# Substitutions in a minibinder against a YopX domain protein

The target is a YopX protein domain-containing protein from Bacillota, possibly a single domain of it: MKTIDVFQCELNKTIPLEYIGSVKYIGESFGVDSLTNDYEYNIVKDDNGDLKVVDDSEEDYLYDLMNPRPTNNSSLGGKFYYVDDPDGILANVGIEEYNN

The starting binder is a helical miniprotein of 84 residues: GEEYLAEIIDRPKRLFRNMQRIVAELKNVPEGDMREIERLAEEIREDMAIVENKSLSYEEREAALSRVDKALAELVIIVKKLRQ

Co-folded model of the target and the binder:
């Protein structure tokens, strides 16, 4: 099991979380929740078993992996494409492979 | 509504706090980049205060949230560039 260190604001320290894979975000950039067009993000599994995105804040947050967008719906958001999916988990969720 | 604005501002607040933490750890930041970071941080603080000010119109508060959104997106780009 591969882990990466992810910052936890409430603990003021990093903890190791299970690494699932990585995705590239293609879409409108937004700073309420925060994803930036053409940036890559690690996907981790937290202690509850939830798949979360280590977004621009460098903390793990829950996003709709099939329809990532800001919580306030101020933007149509975009789409994730997986770049690394060693166990096939992201593909099984329905995320398409990044080819361009 | 007012409950919507109060609820939604929590995520930008945490992002801003984390960006400031990262900036505090950066070394040898070019003067121009540091000035831009400081300008954006001041704008974000001012606009967040407007979002949270229930005495102002919903329209003014929502416009401020839109400005927070854009300023944070710009801040992320600069900070991530400097982290490379």
């Amino acid at each position: 099991m591969k882990t990466i260190d992810v910052f936890q604001c409430e603990l003021n320290k990093t903890i190791p979380l299970e690494y699932i894979g990585s995705v590239k975000y293609i879409g409108e950039s937004f700073g309420v929740d925060s994803l930036t067009n053409d940036y890559e993000y690690n996907i981790v599994k937290d202690d509850n078993g939830d798949l979360k995105v280590v977004d621009d804040s460098e903390e793990d947050y829950l996003y709709d992996l099939m329809n990532p967008r800001p919580t306030n719906n101020s933007s149509l958001g975009g789409k994730f494409y997986y770049v690394d999916d060693p166990d096939g988990i992201l593909a099984n969720v329905g995320i398409e492979e990044y080819n361009n | 509504g007012e409950e919507y604005l109060a609820e939604i501002i929590d995520r930008p607040k945490r992002l801003f706090r984390n960006m400031q933490r990262i900036v505090a750890e950066l070394k040898n930041v070019p003067e121009g980049d540091m000035r831009e970071i400081e300008r954006l941080a001041e704008e974000i603080r001012e606009d967040m205060a407007i979002v949270e000010n229930k005495s102002l119109s919903y329209e003014e508060r929502e416009a401020a949230l839109s400005r927070v959104d854009k300023a944070l997106a710009e801040l992320v780009i600069i900070v991530k560039k400097l982290r490379q």

The site consists largely of target loops. One stretch runs through Phe30, Gly31, Val32 and Asp33, with Thr71 and Asn72 nearby. An acidic stretch runs from Asp55 to Glu59, and Cys9, Glu10, Tyr39 and Tyr61 also lie at the site. The binder meets this surface with helices 1 and 3.

All structures and binding effects here are computed rather than measured, and they may be mistaken. Each trial changes the parent sequence, the best design up to that point, and is compared with it.

## Trial 1: R21D

Binder Arg21, in helix 1, starts out against target Phe7. R21D is likely an improvement, and it enters the parent sequence.

Asp21 makes no lasting contact with the target. Elsewhere, binder Leu65 gains target Val32 and Asn72, and binder Ala73 gains target Ser29, while binder Arg11 and Leu15 lose some packing. The predicted benefit may come from this slight reseating, since Asp21's own contacts do not explain it.

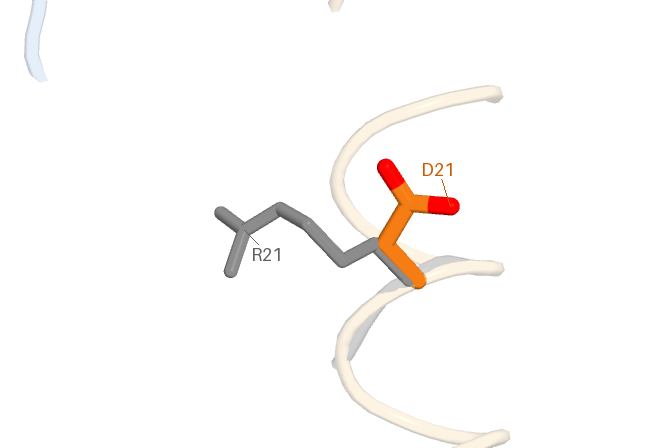
R21D with the old binder laid onto the new pose, the old side chain gray and the new one orange; target residues are blue in close-ups, but none is near enough here. These views use one predicted model apiece and draw its polar contacts as dashes; the description keeps to bonds found in a majority of the models.

## Trial 2: I22H and D47N

Neither Ile22 in binder helix 1 nor Asp47 in helix 2 steadily touches the target in the parent. Predicted binding for the I22H, D47N variant is on a par with the parent sequence, which stays as it is.

His22 only grazes target Glu58, and Asn47 remains clear of the target. Binder Lys80 gains a salt bridge to target Asp56, with no evident net benefit.

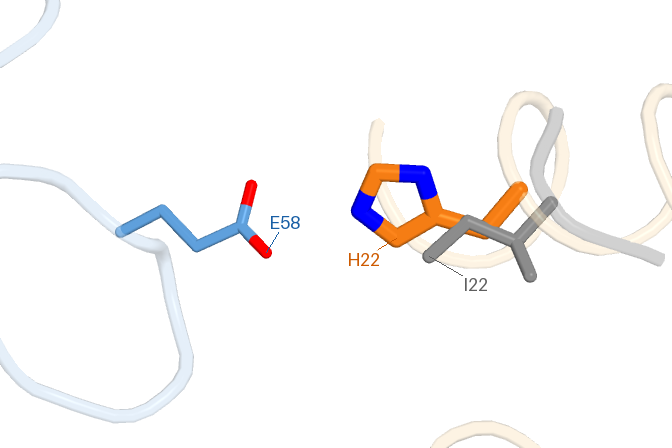
I22H beside target Glu58.

## Trial 3: R11Y, R14L and L15Y

In helix 1, binder Arg11 forms salt bridges with target Asp33 and Asp55, hydrogen-bonds to Ser57 and lies against Tyr61. Binder Arg14 pairs with target Glu59 and touches Cys9, while binder Leu15 rests on target Ser57. The binder is changed by R11Y, R14L and L15Y, and what follows is a large predicted impairment. The parent is kept.

The variant has no reliable placement on the target. Removing positive charges that face carboxylates is a plausible cause, but the three substitutions cannot be separated.

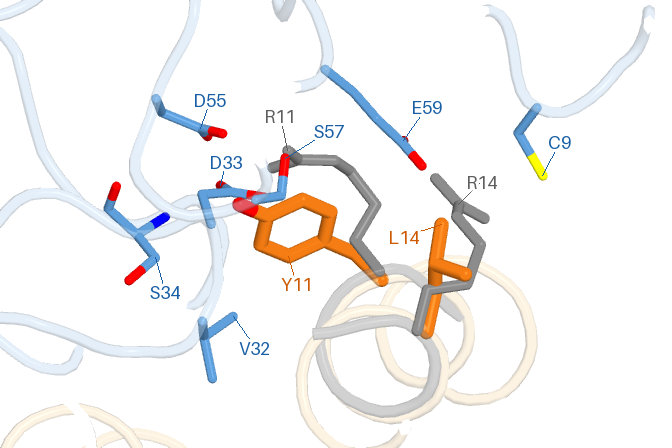
R11Y and R14L laid onto the parent's pose, near target Cys9, Asp33, Asp55 and Glu59.

## Trial 4: D69W

Binder Asp69, in helix 3, lies against target Phe30 and Val32 and hydrogen-bonds to Ser74 and the Gly31 backbone. Predicted affinity following D69W turns out far lower, so Asp69 stays.

No dependable pose emerges. Tryptophan is much larger than aspartate and cannot accept hydrogen bonds as a carboxylate does, so it probably both crowds the target loop and removes a polar anchor.

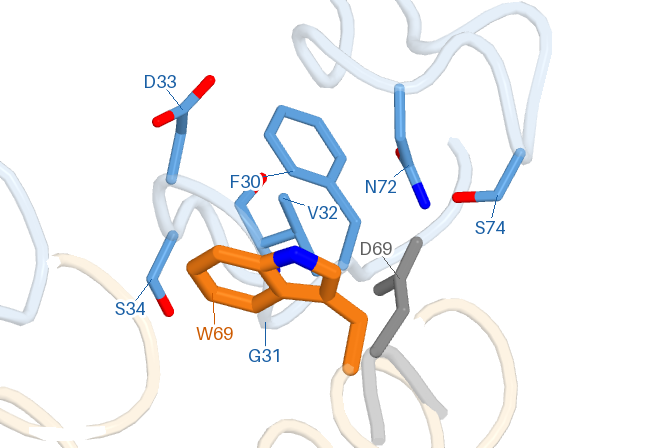
D69W laid onto the parent's pose, near target Phe30, Gly31, Val32 and Ser74.

## Trial 5: R11F and I77V

Binder Arg11 bridges target Asp33 and Asp55, and Ile77 in binder helix 3 touches target Thr36. R11F with I77V leaves the modelled hold on the target much looser, and neither is kept.

The binder's position becomes uncertain. Phenylalanine could in principle lie against target Tyr61, but it offers the aspartates no charge. That seems a bigger chemical change than trimming a methyl group from Ile77, though this trial does not isolate it.

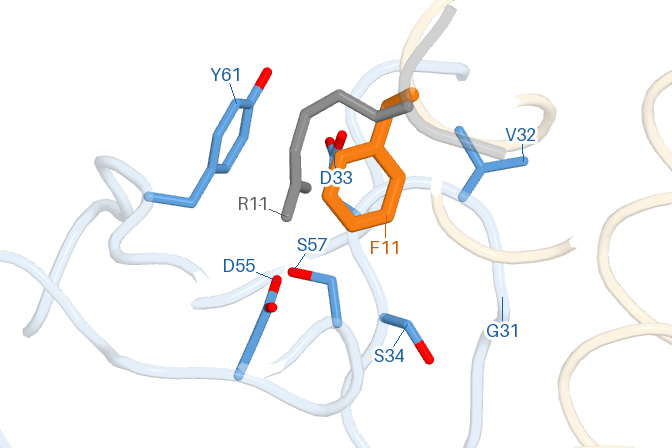
R11F near target Asp33, Asp55, Ser57 and Tyr61.

## Trial 6: Y4N and L15E

In helix 1, binder Tyr4 lies against target Asn72, and binder Leu15 against target Ser57. Y4N with L15E is likely a major setback, and the parent sequence is unchanged.

The variant cannot be placed with confidence. Glu15 would bring a negative charge close to target Asp56, which may be repulsive, and the loss of the Tyr4 ring may also contribute.

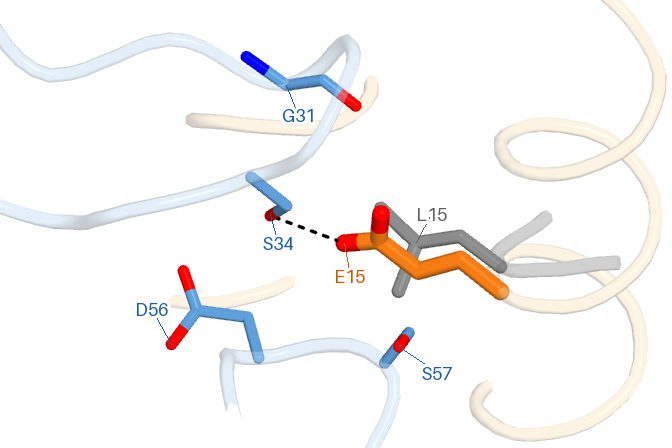
L15E near target Gly31, Ser34, Asp56 and Ser57.

## Trial 7: I22H and K80H

Binder Ile22 has no steady partner. Binder Lys80, in helix 3, lies against target Tyr39 and hydrogen-bonds to the Asp56 backbone. For the I22H, K80H variant, the predicted result is a gain in binding, and both substitutions join the parent sequence.

His80 keeps the contact with target Tyr39, His22 brushes target Glu58, and binder Leu15 regains target Gly31. A histidine ring may suit the tyrosine better than a flexible lysine does. The parity in trial 2 hints that K80H matters more, but it is never tried alone.

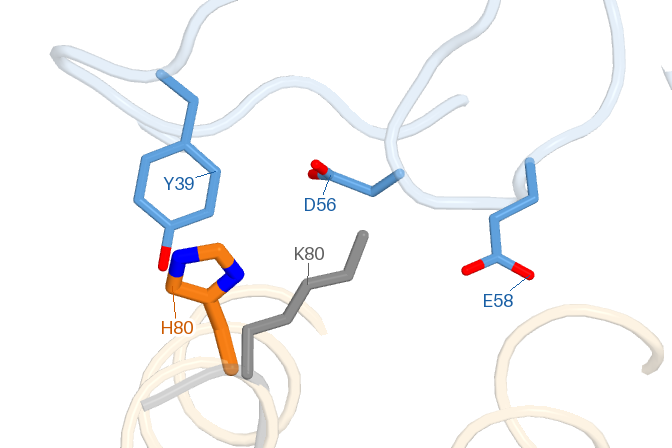
K80H near target Tyr39, Asp56 and Glu58.

## Trial 8: R14F and H80L

Binder Arg14 touches target Cys9 and pairs with Glu59, while binder His80 rests on target Tyr39. Changing the binder by R14F and H80L brings a severe impairment in predicted binding, so the parent stands.

Phe14 lies against target Phe7, Cys9, Ser57 and Glu59, and Leu80 still meets Tyr39. Broader packing apparently does not make up for the lost salt bridge, the lost histidine ring, or both.

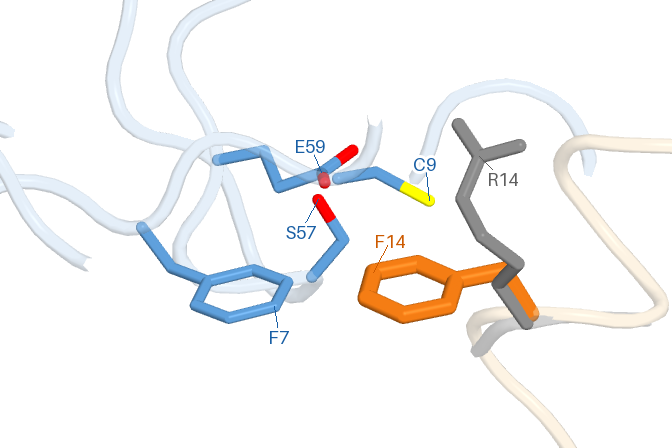
R14F among target Phe7, Cys9, Ser57 and Glu59.

## Trial 9: I8F and R11K

Binder Ile8, in helix 1, nestles against target Val32, Thr71 and Asn72. Binder Arg11 pairs with target Asp33 and Asp55 and hydrogen-bonds to Ser57. Computed affinity following I8F and R11K turns out lower, and neither is retained.

Phe8 loses target Val32. Lys11 keeps the salt bridge to target Asp55 but merely touches Asp33 and Tyr61. Lysine preserves the charge, yet its amine probably cannot span the aspartates as arginine's broad guanidinium group does. Either change could account for the decline.

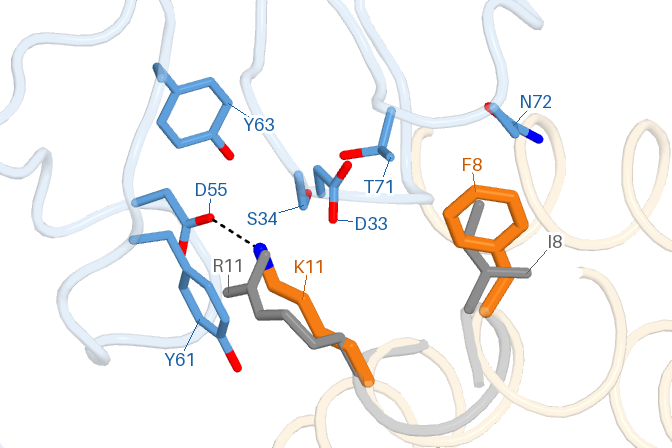
R11K and I8F near target Asp33, Asp55, Tyr61, Thr71 and Asn72.

## Trial 10: I8S and H22Y

Binder Ile8 contacts target Val32, Thr71 and Asn72, whereas binder His22 only skims target Glu58. I8S with H22Y leaves the predicted hold far looser, and the parent is kept.

Tyr22 gains a hydrogen bond to target Glu58. Ser8, however, scarcely reaches target Val32, and binder Leu65 loses that residue too. A small polar side chain plausibly leaves this nonpolar patch poorly covered, although Tyr22 may share responsibility.

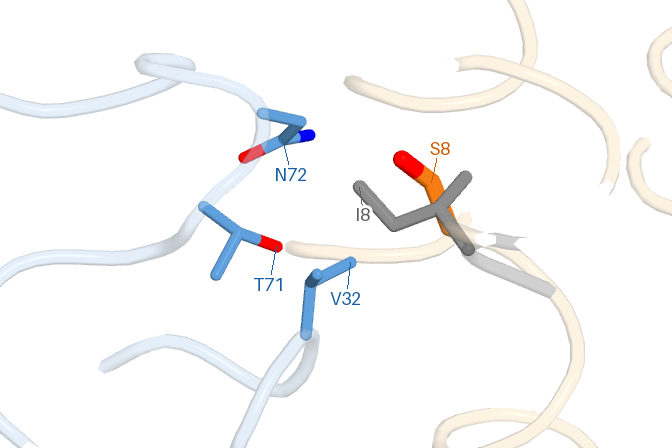
I8S near target Val32, Thr71 and Asn72.

## Trial 11: D21R

Binder Asp21 has no lasting target contact, and this substitution restores the starting residue. D21R is likely a setback, so Asp21 remains in the parent.

Arg21 forms a salt bridge with target Glu58, which also gains hydrogen bonds from binder Asn18 and His22. Binder Leu65 loses target Asn72. The direction agrees with trial 1, but the contacts do not explain it: an attractive new salt bridge need not improve the overall prediction.

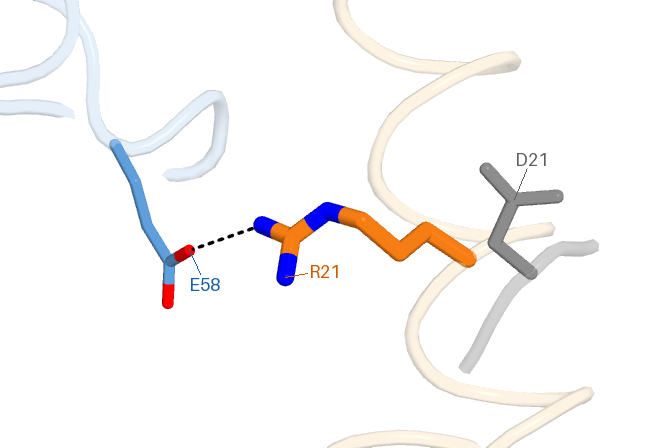
D21R beside target Glu58.

## Trial 12: Y4V and I8V

Binder Tyr4 lies against target Asn72 and hydrogen-bonds to the backbone of Thr71 and Asn72. Binder Ile8 touches both of these and target Val32. Modelled binding for the Y4V, I8V variant matches that of the parent sequence, which is retained.

Val4 no longer holds a target contact, and Val8 touches only target Thr71. Tyr4 therefore looks dispensable, which shifts suspicion in trial 6 toward L15E. Position 8 seems to tolerate a smaller branched, nonpolar residue.

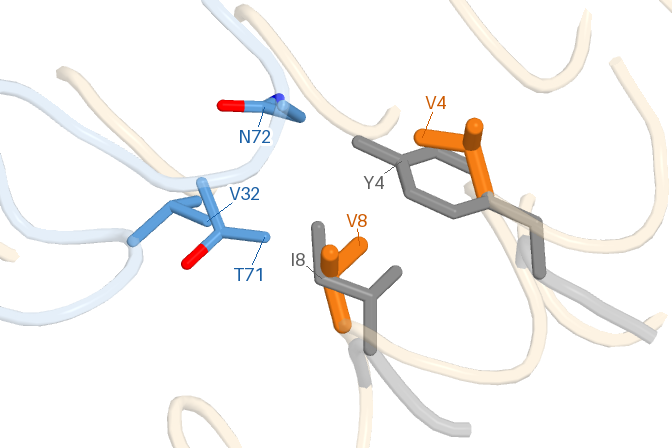
I8V and Y4V near target Val32, Thr71 and Asn72.

## Trial 13: R14F, H22N and A73D

Binder Arg14 pairs with target Glu59 and touches Cys9, binder His22 grazes target Glu58, and Ala73 in binder helix 3 sits against target Ser29 and Phe30. R14F, H22N and A73D together bring a large predicted impairment, and none is carried forward.

Phe14 touches only target Cys9, and Asn22 still just brushes Glu58. Asp73 keeps target Ser29 but loses Phe30, as does binder Asp69. The missing salt bridge is a suspect shared with trial 8, and a carboxylate may also sit poorly beside Phe30.

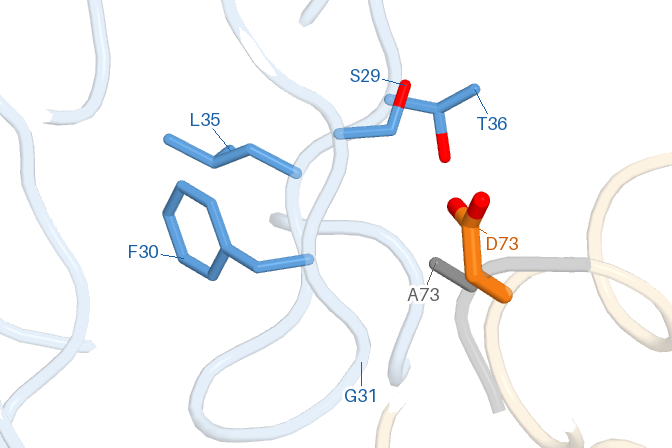
A73D near target Ser29, Phe30 and Gly31.

## Trial 14: M19K, D21R and P30A

Binder Met19, in helix 1, makes only glancing contact with target Asp56. Binder Asp21 and the loop residue Pro30 have no steady target partners. Predicted affinity following M19K, D21R and P30A turns out higher, and all three enter the parent sequence.

Lys19 hydrogen-bonds to the backbone of target Asp56, while Arg21 and Ala30 make no lasting contact. Binder Asn18 gains target Ser57 and Glu58, and binder Leu15 gains target Ser34. Because D21R alone is unfavorable, the benefit presumably depends on its companions. Lysine beside an acidic loop is the natural candidate, but an indirect effect of P30A remains possible.

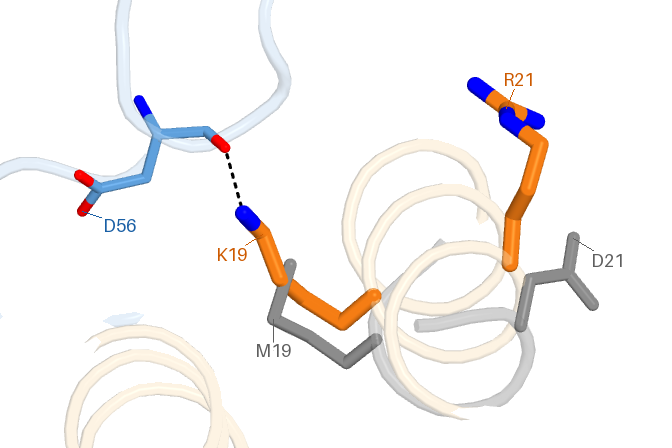
M19K and D21R, with target Asp56.

## Trial 15: I8G, R14Y and N18G

Binder Ile8 covers target Val32, Thr71 and Asn72. Binder Arg14 now pairs with target Glu10 as well as Glu59, and binder Asn18 hydrogen-bonds to target Glu58 and the Ser57 backbone. I8G, R14Y and N18G leave the computed hold much looser, so the parent stands.

No trustworthy pose is found. The substitutions remove packing, charge and hydrogen bonds at once, and the flexible glycines may also destabilize helix 1.

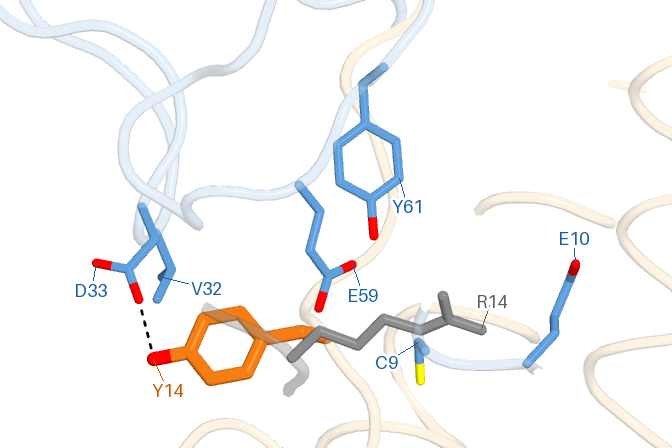
R14Y near target Cys9, Glu10, Glu59 and Tyr61.

## Trial 16: V76I

Binder Val76, in helix 3, rests against target Asp56. V76I is likely a major setback, and Val76 is kept.

Although isoleucine is only a methylene group larger, the variant has no convincing placement. The fit here may be too close for extra bulk, an inference that the contact alone cannot confirm.

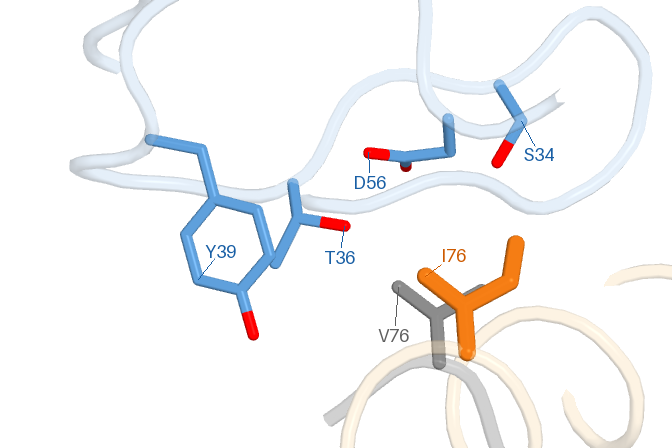
V76I near target Ser34, Thr36, Tyr39 and Asp56.

## Trial 17: R11H

Binder Arg11 bridges target Asp33 and Asp55, lies against Tyr61 and now hydrogen-bonds to Tyr63. For the R11H variant, the predicted result is a heavy loss of binding relative to the parent, which keeps Arg11.

The pose is again unreliable, and here a substitution at position 11 stands alone. Histidine is shorter and mostly uncharged at neutral pH. A need for both reach and positive charge would also fit the tyrosine, phenylalanine and lysine variants.

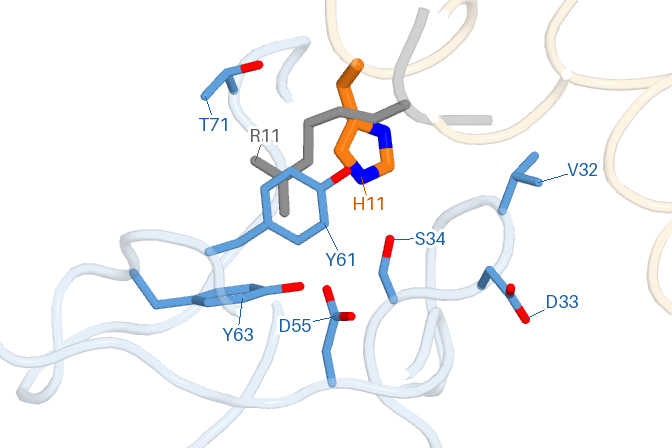
R11H near target Asp33, Asp55, Tyr61 and Tyr63.

## Trial 18: L15V and L72K

Binder Leu15 lies against target Gly31, Ser34, Asp56 and Ser57, and Leu72 in binder helix 3 also covers target Gly31. The binder is changed by L15V and L72K, and a large predicted impairment follows. Neither is adopted.

The variant finds no well-defined position. Valine may be too short to fill leucine's space, and lysine may bury a charge against the glycine. Their effects cannot be told apart.

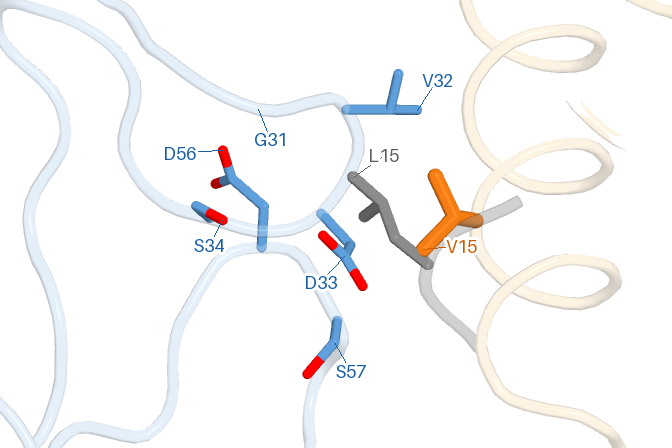
L15V near target Gly31, Ser34, Asp56 and Ser57.

## The resulting design

The best design overall comes from trial 14: GEEYLAEIIDRPKRLFRNKQRHVAELKNVAEGDMREIERLAEEIREDMAIVENKSLSYEEREAALSRVDKALAELVIIVHKLRQ

It differs from the start by M19K, I22H, P30A and K80H, with position 21 back to arginine. It is predicted to bind far better than the starting design, and its interface is modelled with confidence. His22 now hydrogen-bonds to target Glu58, and His80 both touches and hydrogen-bonds to target Tyr39.

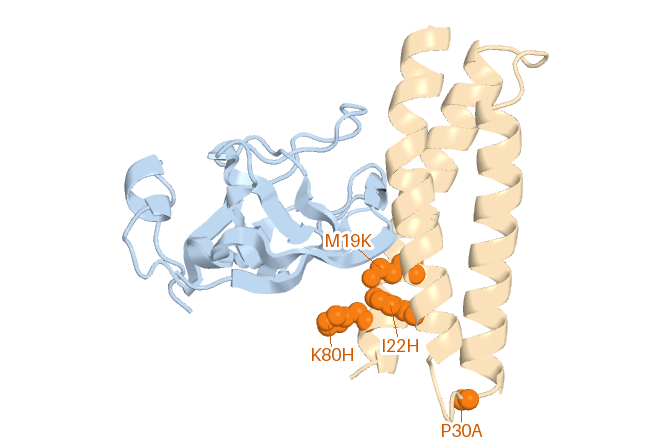
The whole final complex, with the target pale blue, the binder pale orange and the side chains that differ from the start as orange spheres.

## What this target wants from a binder

The predictions favor long, positively charged side chains on helix 1 facing the target's carboxylates. Binder Arg11, between target Asp33 and Asp55, has the clearest support. Binder Arg14, facing target Glu10 and Glu59, also looks important, although it is only ever replaced alongside other residues. Binder Asn18, Lys19 and His22 add hydrogen bonds along target Asp56 to Glu58.

Around target Gly31 and Val32, the predictions favor a close fit: isoleucine or possibly valine at binder position 8, leucine at 15 and 72, and Asp69 bonding to the loop backbone and target Ser74. Further along helix 3, they favor a small Ala73, valine at 76, and histidine at 80 against target Tyr39. Among these, only positions 69 and 76 are tested singly. Binder position 4 appears more forgiving, and the effect of position 21 seems to depend on the rest of the sequence.

The predictions argue against aromatic replacements for Arg11 and Arg14 and against added bulk at 69 or 76. More tentatively, they disfavor serine or glycine at 8 and new charges at 15, 72 or 73.